The target is a Chitinophaga cAMP-binding domain, from CRP or a regulatory subunit of cAMP-dependent protein kinases: MEAFRHFLESFHPVPAEDWQLLSAGLSVSPVKEGAVLLREGKIARELYFICDGILRLVKRTPEGEDITMFFLKENKCAVVLDSFSQEIPSQYSLEAACDAMVIALRKDYLLRLYEEIPYLRSLVDSITQQGLLEKIHTRNAYMGLDATRRYQHFLEQEPDIVARVPLSDIASFLGITQQSLSRIRKNLHT

The starting design was a 66-residue minibinder: GPMTEQEVIDAFLKIYKEAPAKKRLEVLSQFFPILMAIAFSKTPEEREEALRKAQEALEEAKRKYQ

Predicted structure:
């Protein structure tokens, strides 16, 4: 709870009375590695905040392969924005990449809070805009890199994710096979 | 000529900032898959197509939100 309040306050001060209203609608739950918080094809009705652990956004290819689009770690919000905003079926699944602790906020409660907390709509807009730009910049950093350099960049930028999630999830994020990733890691380790 | 990715982002942010406050999340959600398509393009041809579609979406958004 306190981590979420601090996260919000990085965008706008949150007086105690407003925090009481916000926190009344929050649910905190542990989730196990592999748990599906939102399944592809369902409508996203909750926004999540990650207190501990790592989630991943997953898309299934026509061939049936799962591709990790992004990892999301502690102190980030997680939402499939178009599904949440427009109430349409999600093109992605949201899954726990390791054991995690998340805070959930339902959309219907958030909409009611917009009527009671004047700055909240602008605050949510800022959080979601920043999150979108971060995802674009993350992916652009990998453009043009070969497999070894993609892994080196990932290790340099996200060493804590490397230590905490399955190798197969990392391989799918990098767009390489797990066997290739295992070989790259071996070669770099020696 | 065709827009660069940065020109698309800048035009999107302008529409976002000028949109009515109640519509801003809708604007972000409309552009999320478009910007992801650019970021995940694998070939120059896919990138050109993604940028063309983004330009069309920007023109539609100008009519809808401005």
């Amino acid at each position: 709870m306190e981590a979420f309040r601090h996260f919000l306050e990085s965008f706008h001060p949150v007086p105690a009375e407003d925090w009481q209203l916000l926190s009344a609608g929050l649910s905190v739950s542990p989730v196990k590695e592999g748990a599906v918080l939102l399944r592809e094809g369902k409508i996203a009705r909750e926004l999540y905040f990650i207190c501990d652990g790592i989630l991943r956004l997953v898309k299934r290819t026509p061939e049936g392969e799962d591709i990790t689009m992004f990892f999301l770690k502690e102190n980030k919000c997680a939402v499939v924005l178009d599904s949440f905003s427009q109430e349409i079926p999600s093109q992605y699944s949201l899954e726990a990449a390791c054991d995690a602790m998340v805070i959930a906020l339902r959309k219907d409660y958030l909409l009611r809070l917009y009527e009671e907390i004047p700055y909240l709509r602008s605050l949510v807009d800022s959080i979601t805009q920043q999150g979108l730009l971060e995802k674009i910049h993350t992916r652009n950093a990998y453009m043009g890199l070969d497999a070894t350099r993609r892994y080196q960049h990932f290790l340099e930028q996200e060493p804590d994710i490397v230590a905490r999630v399955p190798l197969s999830d990392i391989a799918s994020f990098l767009g390489i096979t797990q066997q290739s990733l295992s070989r790259i890691r071996k070669n770099l380790h020696t | 000529g065709p827009m660069t990715e940065q020109e698309v982002i800048d035009a999107f942010l302008k529409i976002y900032k000028e949109a009515p406050a109640k519509k801003r999340l809708e604007v972000l959600s409309q552009f999320f898959p478009i910007l992801m398509a650019i970021a995940f393009s694998k070939t120059p041809e896919e990138r050109e197509e993604a940028l063309r579609k983004a330009q069309e979406a920007l023109e539609e958004a100008k009519r809808k939100y401005q």

The site was mostly helical. Target L81, L132 and I136 offered hydrophobic surface, with strand residues M69 and F70 alongside and polar side chains such as S85, Q86, Q129 and N140 around them. The binder met it mainly with helix 2, helped by helix 1. Every target residue mentioned here is numbered above 66, so lower numbers belong to the binder. All structures and binding effects were computed, and none was checked by experiment.

The first variant combined E5→F, L25→K and A39→L, and predicted affinity stayed about level. F5 traded a hydrogen bond to target N140 for contact with M143, K25 left L81, S85 and T128 for a salt bridge with D125, and L39 leaned on R139. The binder also shifted. Gains and losses may have cancelled, and the starting design was retained.

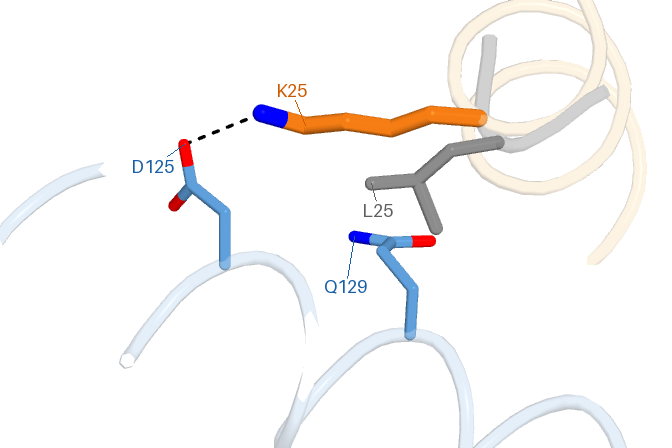
L25→K near target D125 and Q129, with the old binder overlaid on the new pose (old side chain gray, new one orange, target residues blue). The close-ups each come from a single predicted structure, whose polar contacts are dashed; the text goes by what most predictions agree on, which may be fewer bonds.

E26→K made little difference to the calculation and was set aside. This helix 2 glutamate had only grazed target S85, and lysine found no lasting partner, which probably explains why reversing the charge mattered so little.

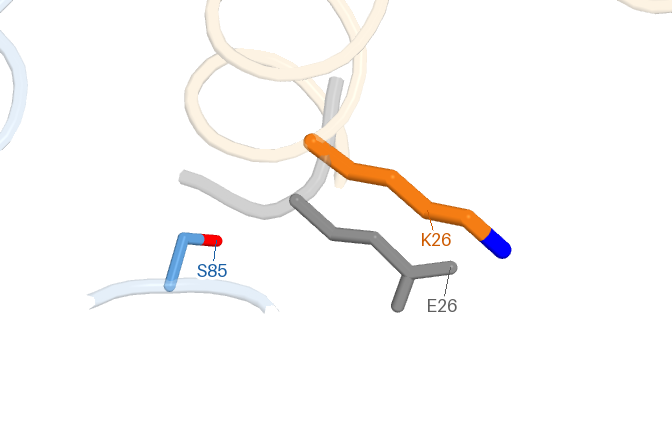
E26→K beside target S85.

With L28→M, predicted affinity was again essentially unchanged. Methionine preserved the helix 2 contacts with target T128 and Q129 and also reached L81 and L132. Either hydrophobic side chain seemed adequate, and leucine stayed.

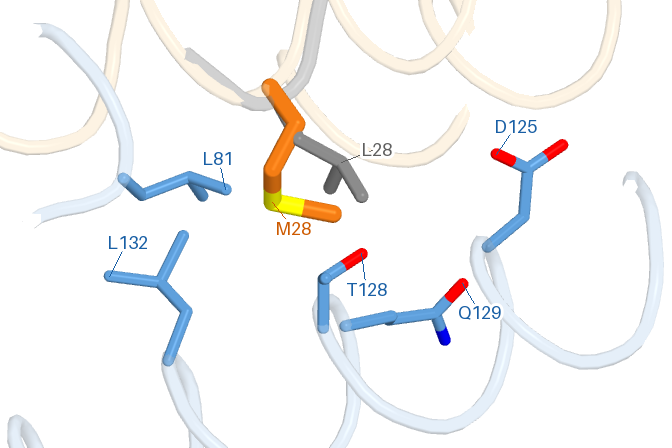
L28→M among target L81, D125, T128, Q129 and L132.

F32→V was neither favored nor disfavored, and was not kept. The ring, midway along helix 2, had rested against target Y92 and L132, whereas valine touched I136 in a shifted pose. The aromatic contacts were apparently replaceable.

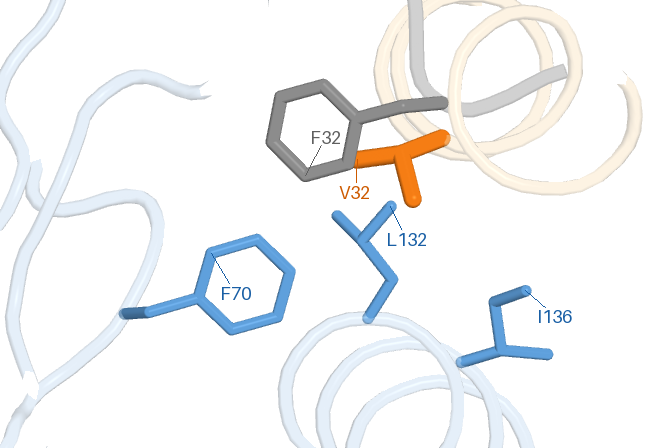
F32→V with target F70, L132 and I136, the old binder overlaid on the new pose.

F32→E raised predicted affinity sharply and became the best design so far. Glutamate lay against target L81 and L132, giving up Y92, while binder Q30 lost its hydrogen bond to Q86. These contacts do not explain so large a gain. Glutamate can pack through its methylene groups while leaving its charge hydrated, which might suit this spot, but no salt bridge was seen.

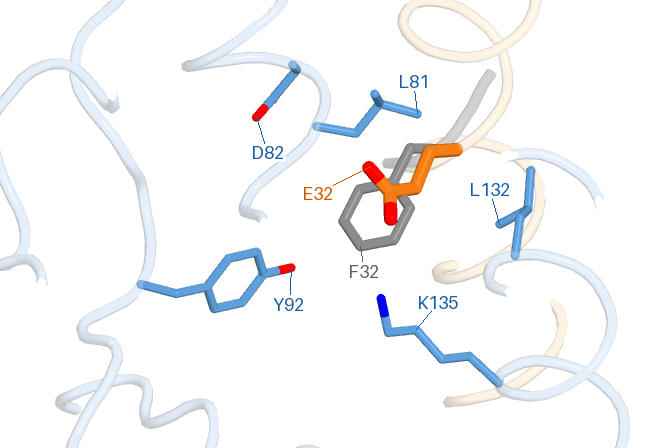
F32→E among target L81, D82, Y92, L132 and K135.

On that new background, E32→I, L35→F and R47→M together were strongly disfavored. Previously E32 had touched target L81 and L132, L35 had touched L132 and I136, and R47 on helix 3 had reached M143. The variant could not be placed reliably, so its contacts are unknown and no single edit can be blamed.

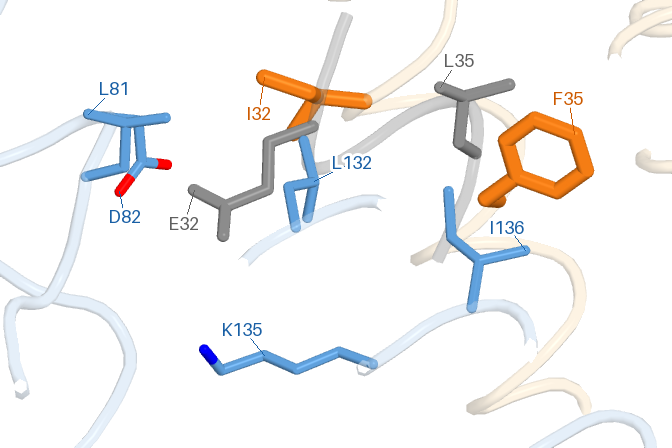
E32→I and L35→F with target L81, D82, L132, K135 and I136.

Predicted affinity fell steeply with A39→L alone. Alanine on helix 2 had sat just within reach of target R139, N140 and M143. Leucine pressed against I136 and R139, while binder M36 lost K135 and I136. The bulk may have disturbed neighboring packing here, although the same edit had been tolerated in the first variant, with other edits and a shifted pose.

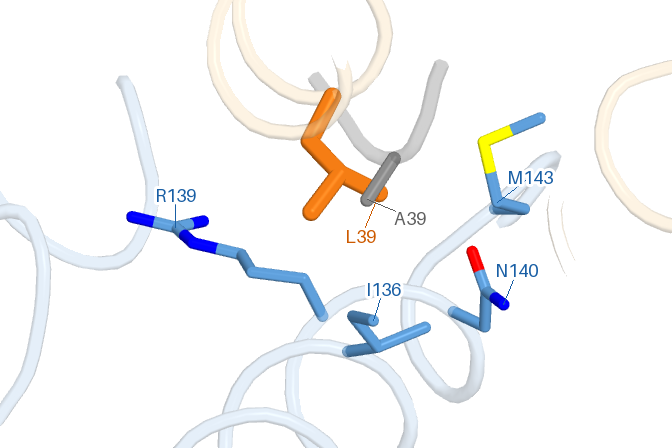
A39→L facing target I136, R139, N140 and M143.

The calculation heavily disfavored the combination of E5→Y, R24→M and M36→I. E5 had hydrogen-bonded to target N140, R24 had skimmed D125, and M36 had nestled against F70, K135 and I136. No dependable pose emerged. Branched isoleucine may lack methionine's reach, but that edit was never isolated.

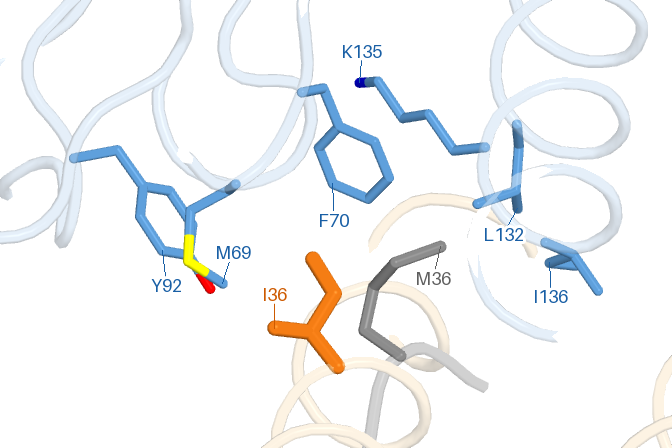
M36→I with target M69, F70, Y92, L132, K135 and I136.

S29→W brought a large drop in predicted affinity. Serine had fitted against target L81 and D82 and hydrogen-bonded to Q86. Tryptophan lost that bond and spread onto S85, T128 and L132, while the binder moved and helix 1 lost contacts, including the bond from E5 to N140. The ring was probably too big for the original arrangement.

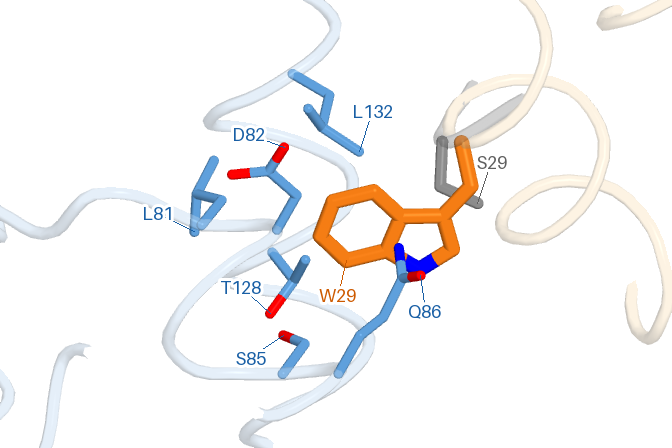
S29→W near target L81, D82, S85, Q86, T128 and L132, the old binder overlaid on the new pose.

L28→S was strongly disfavored. Leucine had covered target D125, T128 and Q129, but serine scarcely reached the surface, and binder L13 also lost Q129. Since methionine had been tolerated, position 28 seems to need a sizable nonpolar side chain, even opposite polar residues, whose carbon atoms also provide packing surface.

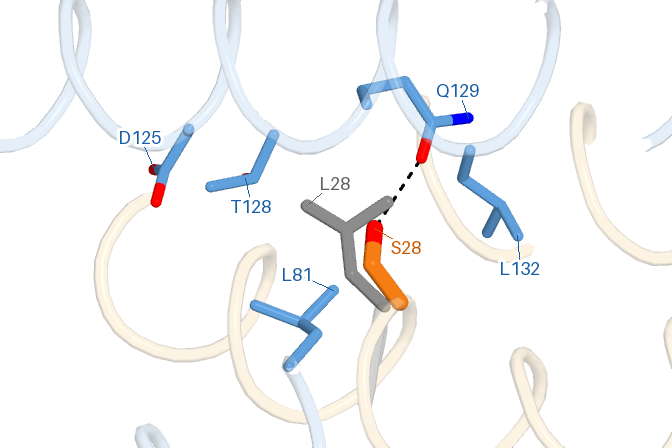
L28→S opposite target L81, D125, T128, Q129 and L132.

I38→L lowered predicted affinity. Both isomers made only glancing contact from helix 2 to target M143, so direct contacts offer no explanation. Binder L13 lost L133 and E32 lost L81, suggesting an indirect effect on how the helices sat.

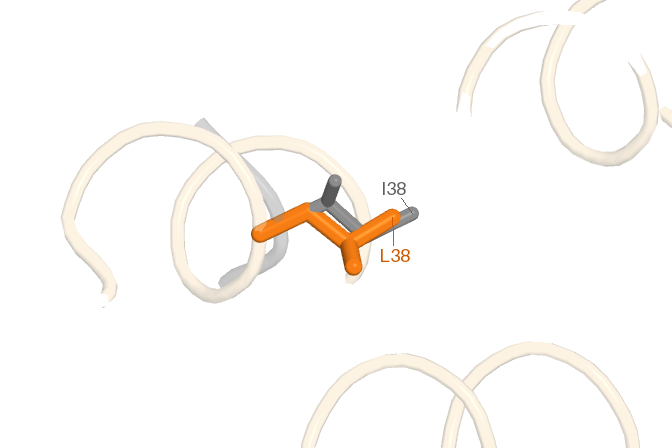
I38→L, with no target residue near enough to draw.

K22→P left predicted affinity about where it was and was not adopted. Both residues only brushed target R121. Proline is often tolerated near the start of a helix, which may apply to this part of helix 2.

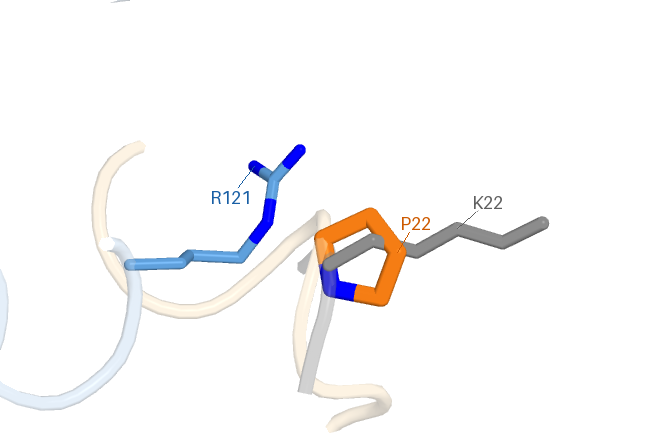
K22→P beside target R121.

For L25→Y, predicted affinity fell a long way. Leucine had sat among target L81, S85 and T128, and the tyrosine variant gave no trustworthy pose. A rigid ring may not fit there, whereas the flexible lysine in the first variant could turn toward D125.

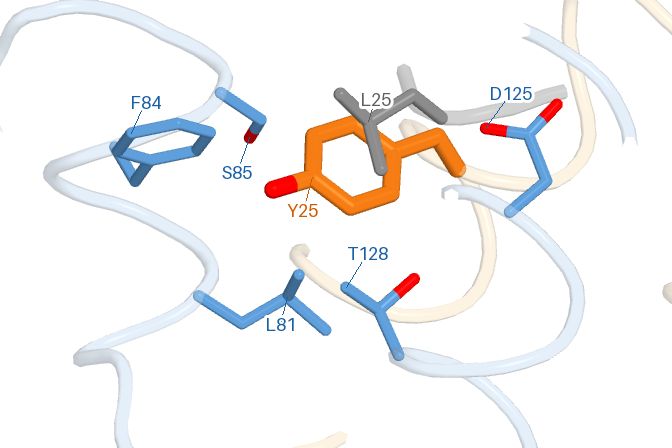
L25→Y with target L81, F84, S85, D125 and T128.

Combining I9→L, L28→A and L35→A was disfavored by a wide margin. I9 had been peripheral, but L28 had packed against target D125, T128 and Q129, and L35 against L132 and I136. Shortening both leucines plausibly removed important packing, in line with L28→S. The pose was uncertain, however, and the edits cannot be separated.

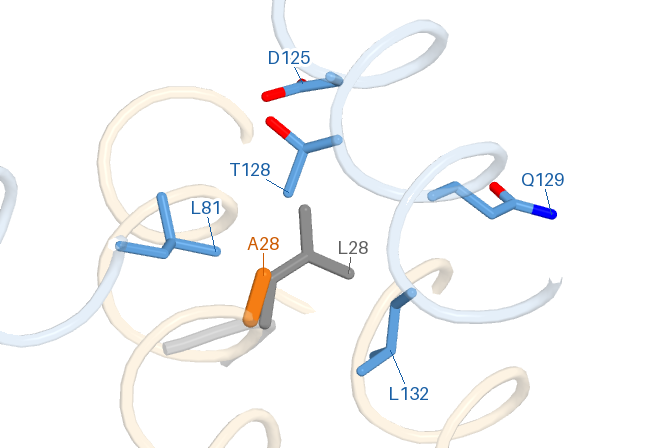
L28→A opposite target L81, D125, T128, Q129 and L132.

Predicted affinity rose with Y16→K, which joined E32 in the best design so far. Tyrosine on helix 1 had lain against target D125 and Q129 and hydrogen-bonded to the D125 backbone. Lysine bonded to Q129 instead, and binder L28 gained L81 and L132, although F12, L13 and E32 lost some packing. The benefit may have come from the new bond or from better seating of L28.

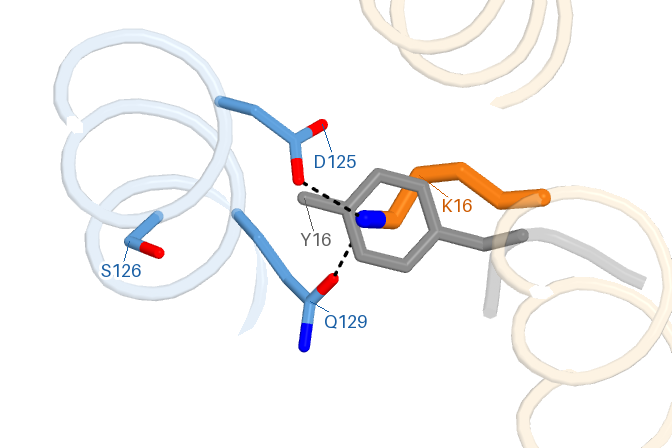
Y16→K near target D125, S126 and Q129.

S29→A was roughly neutral in the calculation, so serine remained. Alanine held on to target L81 and D82 without the hydrogen bond to Q86. Taken with the tryptophan result, this suggests that small size mattered more than the hydroxyl.

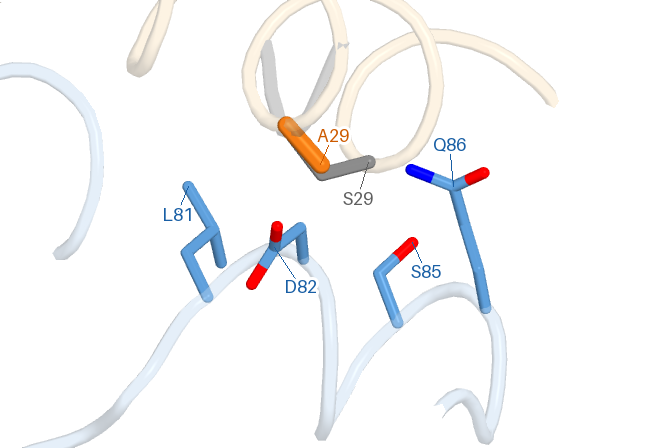
S29→A beside target L81, D82, S85 and Q86.

The calculation favored E5→L, K14→Q and E26→K together, and all three were carried forward. On helix 1, L5 replaced the hydrogen bond to target N140 with packing against I136 and N140. Position 14 had no stable target contact before or after, and K26 only skirted S85 and Q86. Elsewhere, binder L25 gained F84, A39 gained I136 and R47 bonded to N140. L5 is a plausible contributor, particularly as E26→K had been neutral earlier, but it was not tried alone.

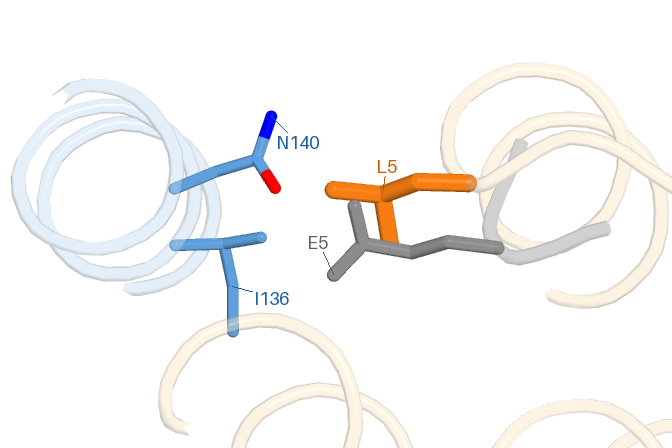
E5→L beside target I136 and N140.

With L13→S, E32→L and R47→Y, predicted affinity dropped sharply. L13 had packed against target Q129 and L133, while serine hardly reached Q129. Position 32 moved from L132 to L81 and D82, and Y47 kept the N140 bond and M143 contact while adding R139. The binder shifted, and its L25 lost L81 and F84. Losing either L13 or E32 could have been costly, but the individual effects are unresolved.

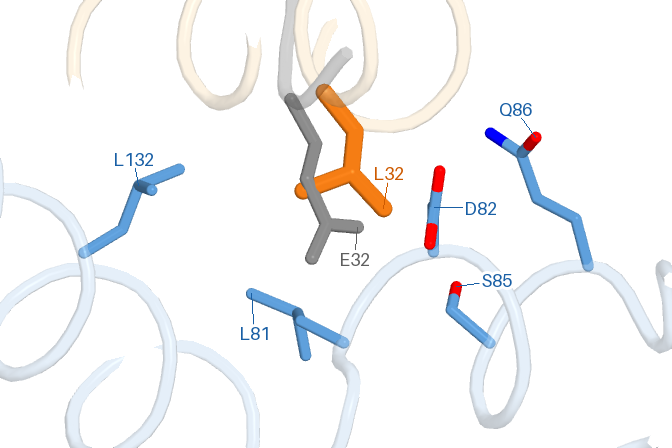
E32→L near target L81, D82, S85, Q86 and L132, the old binder overlaid on the new pose.

The best design overall carried E5→L, K14→Q, Y16→K, E26→K and F32→E, with a confidently modeled interface and predicted affinity far above the start: GPMTLQEVIDAFLQIKKEAPAKKRLKVLSQFEPILMAIAFSKTPEEREEALRKAQEALEEAKRKYQ

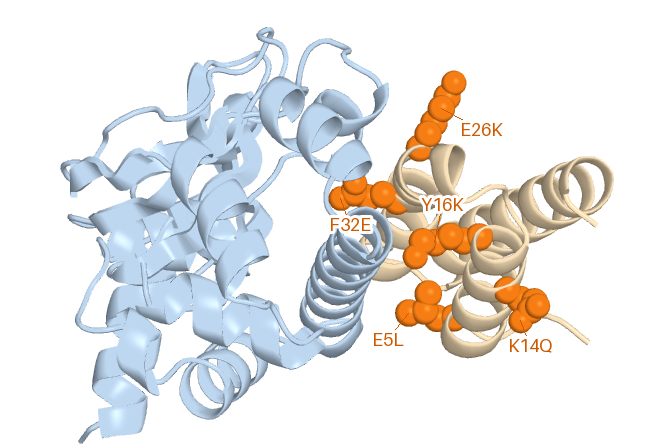
The final complex, with the target pale blue, the binder pale orange and side chains that differ from the start as orange spheres.

For this target, the predictions favor a helix that lays moderately sized nonpolar side chains along the site. Binder L25 and L28 cover the region around target L81 and T128, L35 and M36 meet I136, and M36 and the unedited F40 reach F70. Position 32 is the exception, where glutamate was much preferred to phenylalanine. Small residues suit positions 29 and 39. On helix 1, the favored arrangement has lysine at 16 bonding to target Q129, with leucines at 5 and 13, while R47 on helix 3 bonds to N140. The evidence for 5, 13, 35, 36 and 47 comes only from combined edits. The predictions argue against large rings at 25 or 29, shortening L28, and placing leucine at 38 or 39, even when a bigger side chain appears to touch more of the target.